The target is Transcription regulator PadR N-terminal domain-containing protein.

Target sequence: MNVQFKKGVLELVVLEEIKKTDQYGYELSQNIGKHLSIADGTLYPMLRRLVKEGVLETYSGKESSGPARKYYKITDSGKIHLEALKVEWRELVSAVERLISEKEG

Starting binder sequence: PSEETKREARELIKELKEIIKSGDNPEIAYVMIEILLYILKGKVTKPGVKLYIRILRRFLKRFEREGNKTLARIARRIIRILERILRELEKAEQ

Here is the predicted structure of the unmutated complex.
């Protein structure tokens, strides 16, 4: 439960961040870190899986100088997946809130 | 996708629109419509199709647990369409 809860929440947050703007891995780690504690050992395998599943795609980009970066972009399939995750999240939150309210009654 | 598949997808969209009007799981019905629109656009990929089958199987388990026969039937129909498309994509690679 707790492990699966964390995984579902983290994936939703990752996809929302990438949907806002294409990002490379370090940048994404920093931006998510403002909201959630996340280890690189968790983030990069998730990104690799999401690319393999067709949720994300990658491209090389270069800003001004320095090495090219691998950017992650959400695909059309990924946007639909994200909406499905949001539905499941809202239902979970609603169910938990109902249980919490009934506990006092 | 074949013309028969397109016709089936459009018919399922019509059913889902009526379900949305009735208030029965409207957010899930909307996601199912988006999957059907993806099929109609014809820009399907093997990873995308496999992903949608997994999503729909999770919805199907929920509908079956809740006794929602109408949405369960629709989910099964969409899964069957996607499985057919997946087989066609796998044949095209050979």
């Amino acid at each position: 439960m707790n492990v699966q809860f964390k995984k579902g929440v983290l994936e939703l947050v990752v996809l929302e961040e990438i949907k806002k703007t294409d990002q490379y891995g370090y940048e994404l780690s920093q931006n998510i870190g403002k909201h959630l504690s996340i280890a690189d050992g968790t983030l990069y395998p998730m990104l690799r899986r999401l690319v393999k599943e067709g949720v994300l795609e990658t491209y090389s980009g270069k800003e001004s100088s320095g090495p090219a970066r691998k950017y992650y972009k959400i695909t059309d399939s990924g946007k639909i997946h994200l909406e499905a995750l949001k539905v499941e999240w809202r239902e979970l939150v609603s169910a938990v809130e109902r249980l919490i309210s009934e506990k006092e009654g | 996708p074949s013309e028969e598949t397109k016709r089936e997808a459009r018919e399922l969209i019509k059913e889902l629109k009526e379900i949305i009007k009735s208030g029965d799981n409207p957010e899930i019905a909307y996601v199912m419509i988006e999957i059907l629109l993806y099929i109609l656009k014809g820009k399907v990929t093997k990873p995308g199709v496999k992903l949608y089958i997994r999503i729909l199987r999770r919805f199907l388990k929920r509908f079956e647990r809740e006794g929602n026969k109408t949405l369960a039937r629709i989910a099964r129909r969409i899964i069957r369409i996607l499985e057919r498309i997946l087989r066609e994509l796998e044949k095209a690679e050979q």

Every structure and binding outcome here comes from prediction rather than measurement.

## Tyrosine at 58

What does p.Arg58Tyr do to the binder, whose Arg58, on helix 3, forms a salt bridge with the target's Glu88? Predicted binding is reduced, and the variant finds no reliable pose. Tyrosine has no positive charge to offer glutamate, which probably explains the loss. The starting design stays.

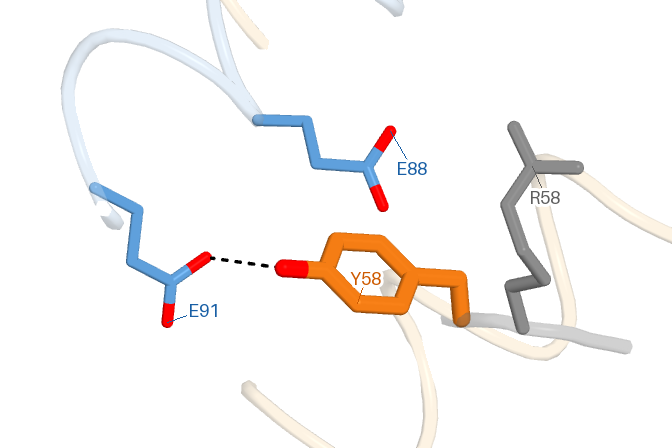
The binder's p.Arg58Tyr near target Glu88 and Glu91, with the old side chain gray, the new one orange and target residues blue. Each close-up shows one of several predicted models, with close polar atoms joined by dashes; the text goes by what most predictions agree on, which may be fewer bonds.

## Methionine at 59

The binder's Phe59, next along helix 3, only grazes target Ala84 and Glu88, so can it take p.Phe59Met? Computed binding goes down, with no convincing placement on the target. Such light contacts hardly explain this, though a rigid ring may support the interface better than a flexible chain.

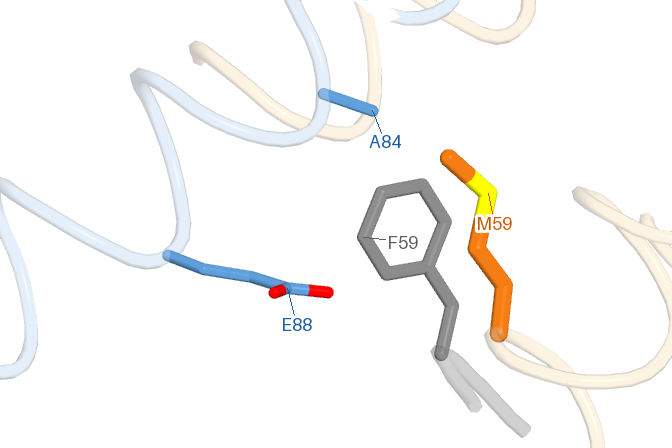
The mutation p.Phe59Met beside target Ala84 and Glu88.

## Alanine at 51

How does p.Leu51Ala fare, trimming a helix 3 leucine that rests against the target's Val55 and His81? It comes out behind in the prediction, and its position on the target is uncertain. Alanine is probably too short to reach either partner.

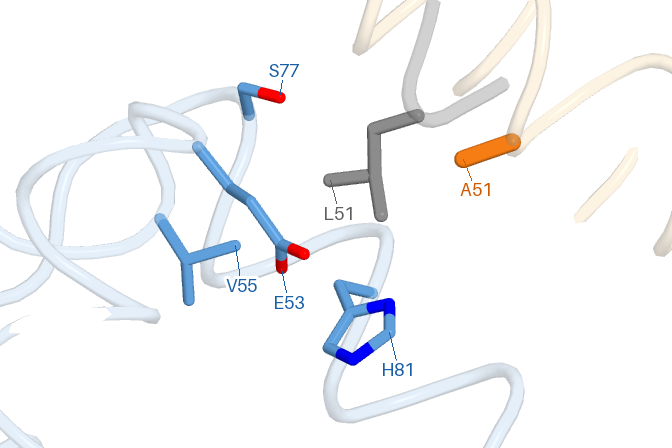
The mutation p.Leu51Ala with target Glu53, Val55, Ser77 and His81.

## Positions 38, 51 and 55

What about p.Tyr38Ile + p.Leu51Asp + p.Ile55Leu? The binder's Tyr38, on helix 2, brushes target Ser77 and Ile80, while Leu51 meets Val55 and His81, and Ile55 meets His81 and Ala84.

Predicted binding is essentially unchanged, so none is kept. Ile38 grazes target Asp76 and Ile80, and Leu55 retains isoleucine's partners. Asp51 loses Val55 but touches His81 and hydrogen-bonds to it, which may make up for the lost packing.

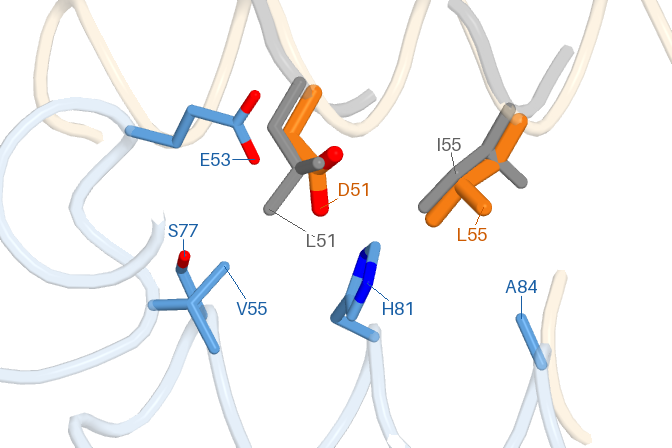
The mutations p.Leu51Asp + p.Ile55Leu near target Val55, His81 and Ala84.

## Positions 38, 51 and 59

How does the binder respond to p.Tyr38Arg + p.Leu51Phe + p.Phe59Met? These replace Leu51's packing against target Val55 and His81, along with two light contacts: Tyr38 with Ser77 and Ile80, and Phe59 with Ala84 and Glu88.

The predicted effect is negative, and no dependable complex emerges. Met59 was already unfavorable alone, but the three contributions cannot be separated here.

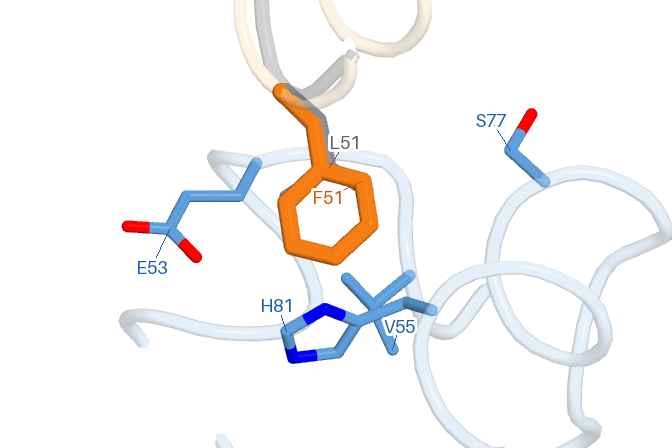
The mutation p.Leu51Phe, overlaid on the earlier design's pose, near target Val55 and His81.

## Leucine at 27

On helix 2, the binder's Glu27 leans on target Val87 and forms a salt bridge with Arg90, so what follows from p.Glu27Leu? The result is a predicted loss, without a settled pose. A branched, greasy side chain may sit poorly beside the charged arginine, although the missing salt bridge need not be the cause.

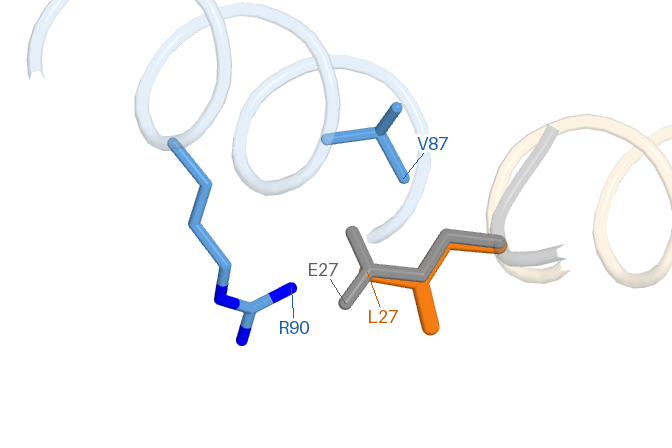
The mutation p.Glu27Leu, overlaid on the earlier design's pose, with target Val87 and Arg90.

## Lysine at 62

Does p.Arg62Lys matter, exchanging one positive residue for another where helix 3 makes a salt bridge with the target's Glu91? Predicted binding is improved, and this becomes the best design so far.

Lys62 lies against Glu91, and the binder's Phe59 now packs against target Glu88. Lysine's slimmer tip may let this stretch of helix settle closer while keeping a positive charge near the acidic surface.

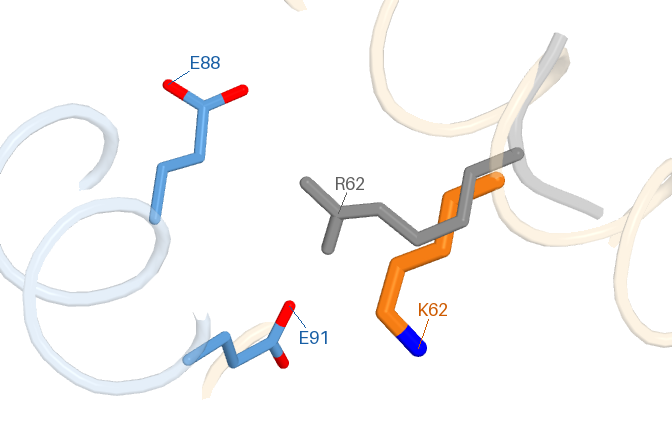
The mutation p.Arg62Lys beside target Glu88 and Glu91.

## Positions 31, 52 and 62

Where does p.Val31Tyr + p.Tyr52Phe + p.Lys62Arg lead? The binder's Val31, on helix 2, sits against target Glu83 and Ala84. Tyr52, on helix 3, contacts Ser77 and Ile80 and hydrogen-bonds to the serine, while Lys62 touches Glu91.

Computed binding goes down sharply, with no trustworthy pose, so the Lys62 design stays. The variant undoes the previous gain, and tyrosine may be too bulky for valine's place, but no single mutation can be blamed.

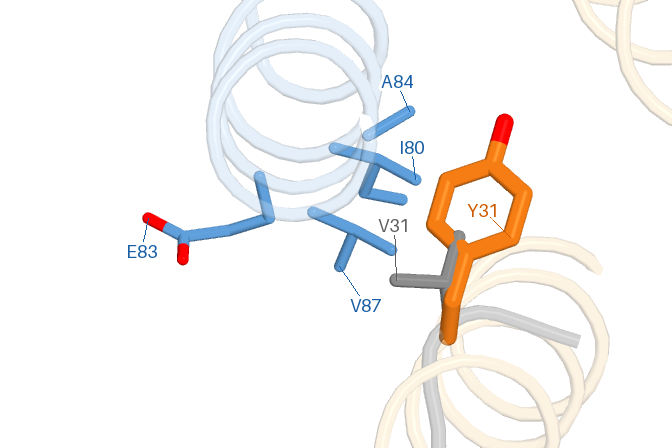
The mutation p.Val31Tyr among target Ile80, Glu83, Ala84 and Val87.

## Glutamate at 59

With the binder's Phe59 now resting on target Ala84 and Glu88, what does p.Phe59Glu bring? It brings a large predicted loss and no well-defined complex. The mutation removes the ring and puts a negative charge near Glu88, so lost packing and repulsion probably add up.

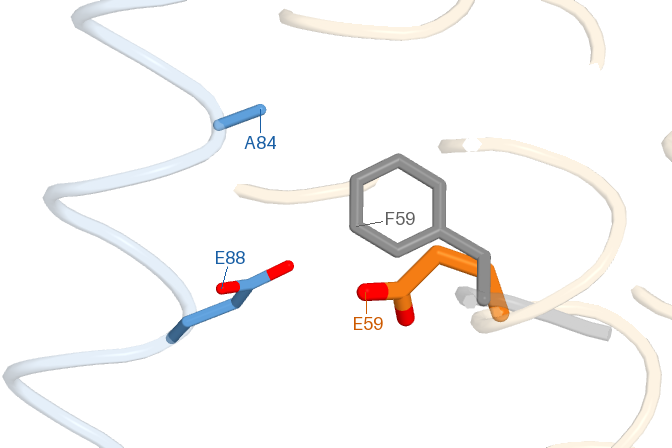
The mutation p.Phe59Glu facing target Ala84 and Glu88.

## Glutamine at 59

And what if the same ring, against target Ala84 and Glu88, becomes a neutral amide through p.Phe59Gln? Predicted binding is reduced, though less severely than with glutamate. Gln59 only skims Glu88 and loses Ala84. Together, the three replacements suggest that aromatic packing matters here and that negative charge adds a further penalty.

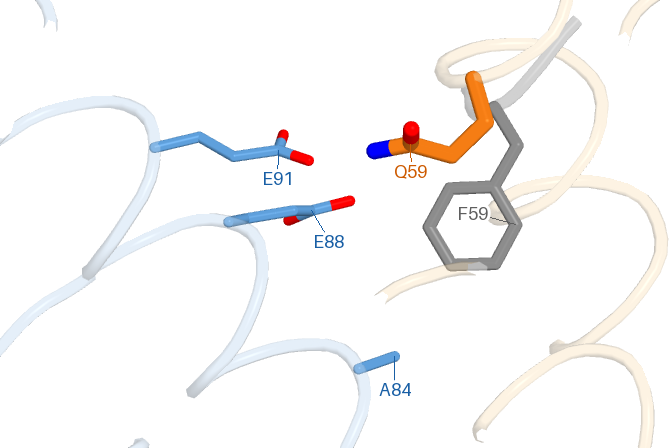
The mutation p.Phe59Gln near target Ala84, Glu88 and Glu91.

## Phenylalanine at 51

What does p.Leu51Phe do by itself? In the best design so far, the binder's Leu51 nestles against target Ser77 and His81. The variant comes out far behind in the prediction and cannot be placed with confidence. The ring is probably too large for a site that seems to suit medium-sized side chains.

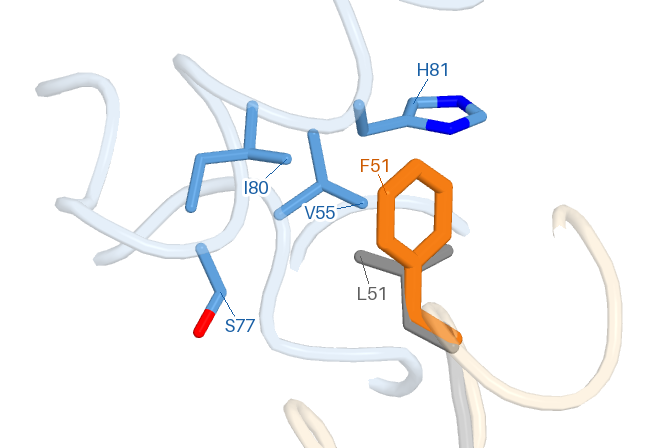
The mutation p.Leu51Phe, overlaid on the earlier design's pose, near target Val55, Ser77, Ile80 and His81.

## Isoleucine at 27

How does p.Glu27Ile play out, replacing the binder's contact with target Val87 and its salt bridge to Arg90? The predicted effect is strongly negative, and the pose is unresolved. As with leucine, branched hydrophobic bulk may be a poor match here. Isoleucine also branches close to the backbone, which could make it harder to accommodate.

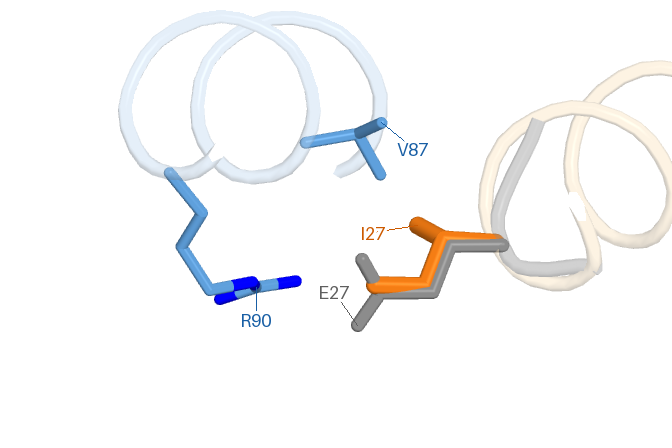
The mutation p.Glu27Ile, overlaid on the earlier design's pose, with target Val87 and Arg90.

## Positions 31, 52 and 54

What comes of p.Val31Lys + p.Tyr52Phe + p.Arg54Leu? The binder's Val31 contacts target Glu83 and Ala84, Tyr52 contacts Ile80 and hydrogen-bonds to Ser77, and Arg54, on helix 3, only just reaches Glu53.

Predicted binding is greatly reduced, with no credible pose. Lysine may crowd valine's site, and leucine removes a positive charge near Glu53, but the cause is not isolated.

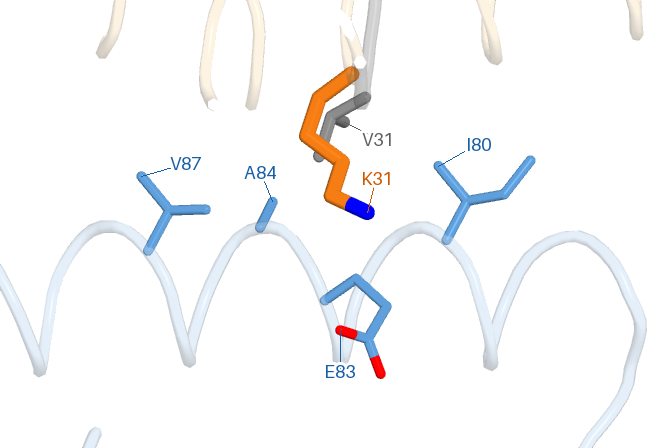
The mutation p.Val31Lys among target Ile80, Glu83, Ala84 and Val87.

## Phenylalanine at 52

What is the effect of p.Tyr52Phe alone, which removes the hydroxyl from a binder residue that packs against target Ser77 and Ile80 and hydrogen-bonds to Ser77? Computed binding goes up substantially, making this the best design so far.

Phe52 keeps both packing partners without the hydrogen bond, and the binder's Tyr38 now presses against Ser77. Burying a hydroxyl can cost more than its hydrogen bond repays, and removing this one may allow a closer fit. The two earlier losses involving Phe52 therefore probably arose from the accompanying mutations.

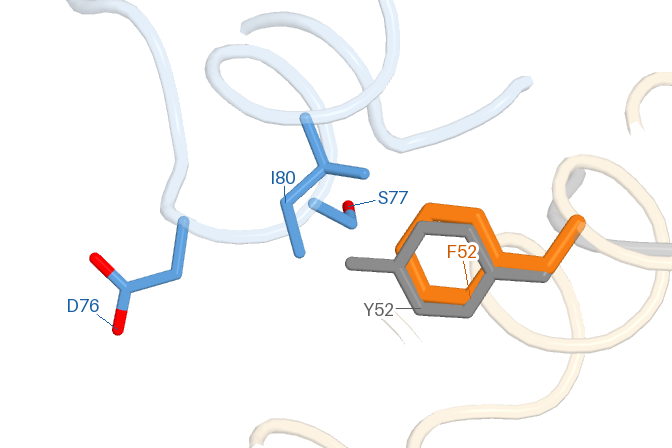
The mutation p.Tyr52Phe beside target Asp76, Ser77 and Ile80.

## Positions 28, 48 and 49

How does p.Ile28Gln + p.Gly48Ala + p.Val49Ala compare? The binder's Ile28, on helix 2, rests on target Val87. On helix 3, Gly48 brushes Glu53 and Ser77, and Val49 makes no lasting contact.

The result is a predicted gain, and all three mutations carry forward. Gln28 keeps Val87 and adds a hydrogen bond to target Glu91. Ala48 grazes Ser77, Ala49 has no steady partner, and the binder's Tyr38 gains packing with Asp76. The new hydrogen bond could help, as could alanine's preference for helices, but the credit belongs to the set.

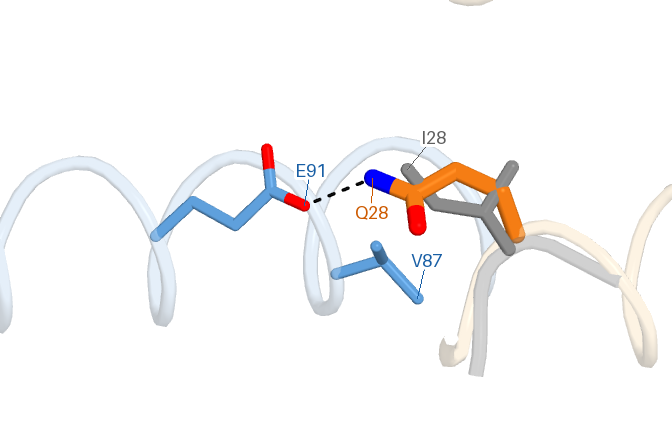
The mutation p.Ile28Gln near target Val87 and Glu91.

## Positions 27, 34 and 88

What happens with p.Glu27Pro + p.Glu34Ser + p.Glu88Ala? The binder's Glu27 touches target Val87 and pairs with Arg90, and its Glu34, also on helix 2, lies against Ile80. The binder's own Glu88, on helix 4, has no steady target contact.

Computed binding holds about level, and the mutations are not kept. Pro27 still meets Val87, Ser34 still meets Ile80, and Ala88 remains outside the interface. The Arg90 salt bridge thus looks dispensable in this setting. Compact proline may fit near the start of the helix where leucine and isoleucine did not, though those were tried in earlier designs.

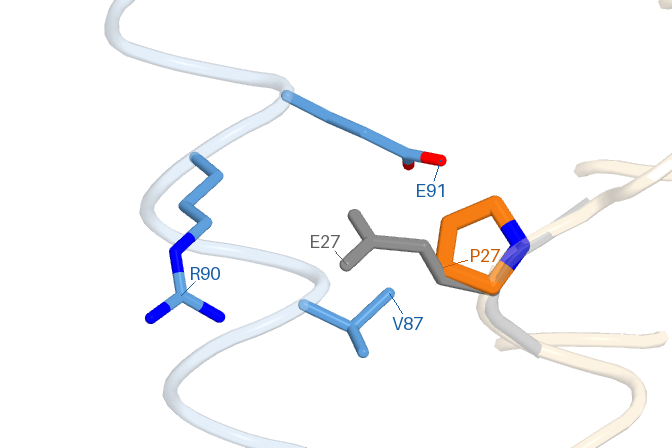
The mutation p.Glu27Pro with target Val87, Arg90 and Glu91.

## Threonine at 28

The binder's Gln28 touches target Val87 and hydrogen-bonds to Glu91, so what does the shorter side chain of p.Gln28Thr change? Predicted binding is about the same, and glutamine stays. Thr28 loses Val87 but keeps a hydrogen bond to Glu91, suggesting that this position's packing against Val87 is not essential.

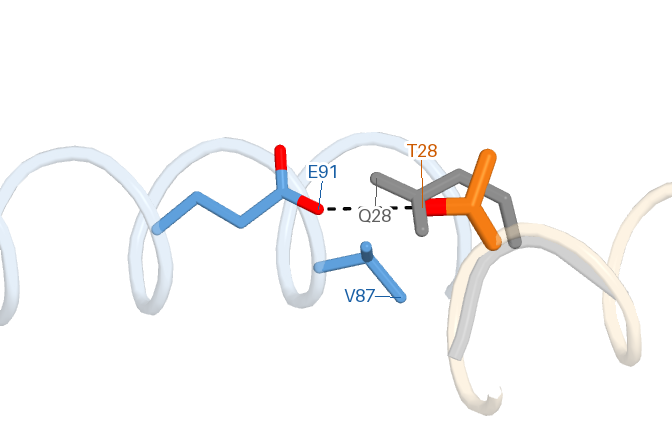
The mutation p.Gln28Thr near target Val87 and Glu91.

## Alanine at 93

Does p.Glu93Ala make a difference, at a binder position on helix 4 with no persistent target contact? The predicted effect is neutral, so it is not adopted. Ala93 has no steady partner either, and this end of the binder probably contributes little to recognition.

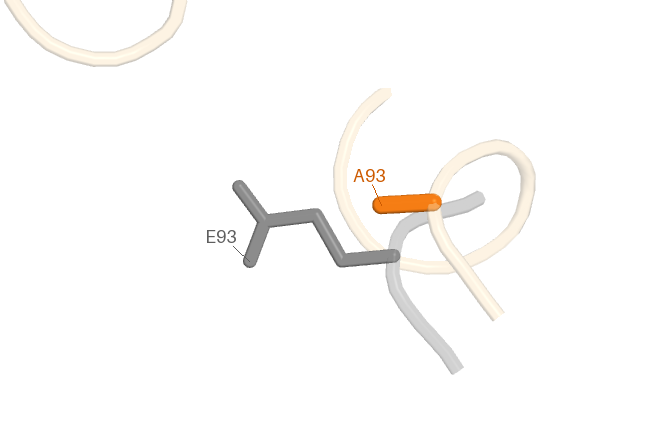
The mutation p.Glu93Ala, with no target residue close enough to draw.

## Lysine at 37

What about p.Leu37Lys, which adds a charge to the binder's helix 2 where leucine makes no regular contact with the target? The variant comes out roughly even in the prediction, and leucine stays. Lys37 also lacks a lasting contact, probably because the position points away from the interface.

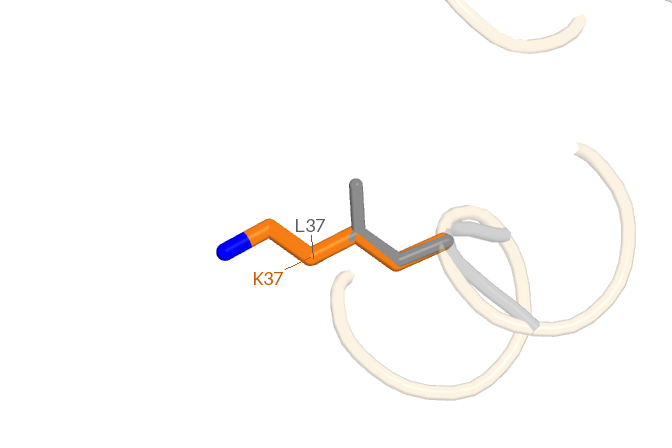
The mutation p.Leu37Lys, with no target residue near enough to show.

## What the target wants

The best design overall carries p.Ile28Gln + p.Gly48Ala + p.Val49Ala + p.Tyr52Phe + p.Arg62Lys. Its predicted binding is greatly improved over the start, and its interface is modelled with confidence.

Final binder sequence: PSEETKREARELIKELKEIIKSGDNPEQAYVMIEILLYILKGKVTKPAAKLFIRILRRFLKKFEREGNKTLARIARRIIRILERILRELEKAEQ

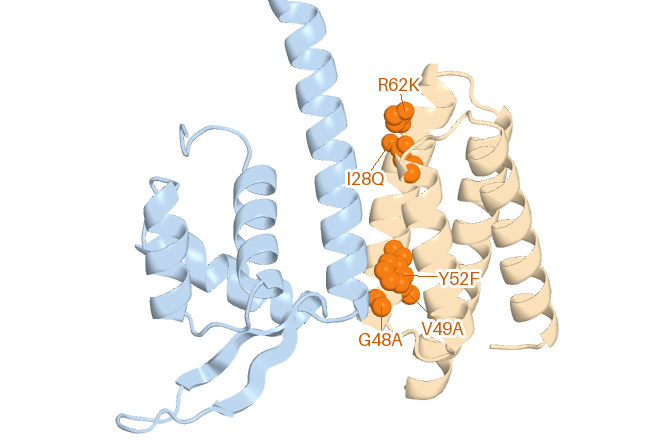
The final complex, with the target pale blue, the binder pale orange and side chains that differ from the start as orange spheres.

The predictions favor a largely nonpolar center on binder helices 2 and 3, covering the target's Ser77, Ile80, His81 and Ala84. Phenylalanine is preferred at binder positions 52 and 59, with Tyr38 and Ile35 adding packing against Ile80. Position 51 suits leucine, and position 55 an aliphatic residue, although Asp51 and Leu55 were tolerated in combination. Small Val31 is the safer choice, since both larger replacements appeared in variants with large predicted losses.

Around that center, the predictions favor positive side chains facing the target's glutamates. In the final model, binder Arg54, Arg58 and Lys62 form salt bridges with target Glu53, Glu88 and Glu91, respectively. Glutamine or threonine at binder position 28 can also hydrogen-bond to Glu91, and Glu27 complements target Arg90, though that pairing appears optional.

The predictions argue against leucine or isoleucine at binder position 27, alanine or phenylalanine at 51, a hydroxyl on the ring at 52, and tyrosine at 58. They also disfavor giving up the ring at 59, especially for a negative charge.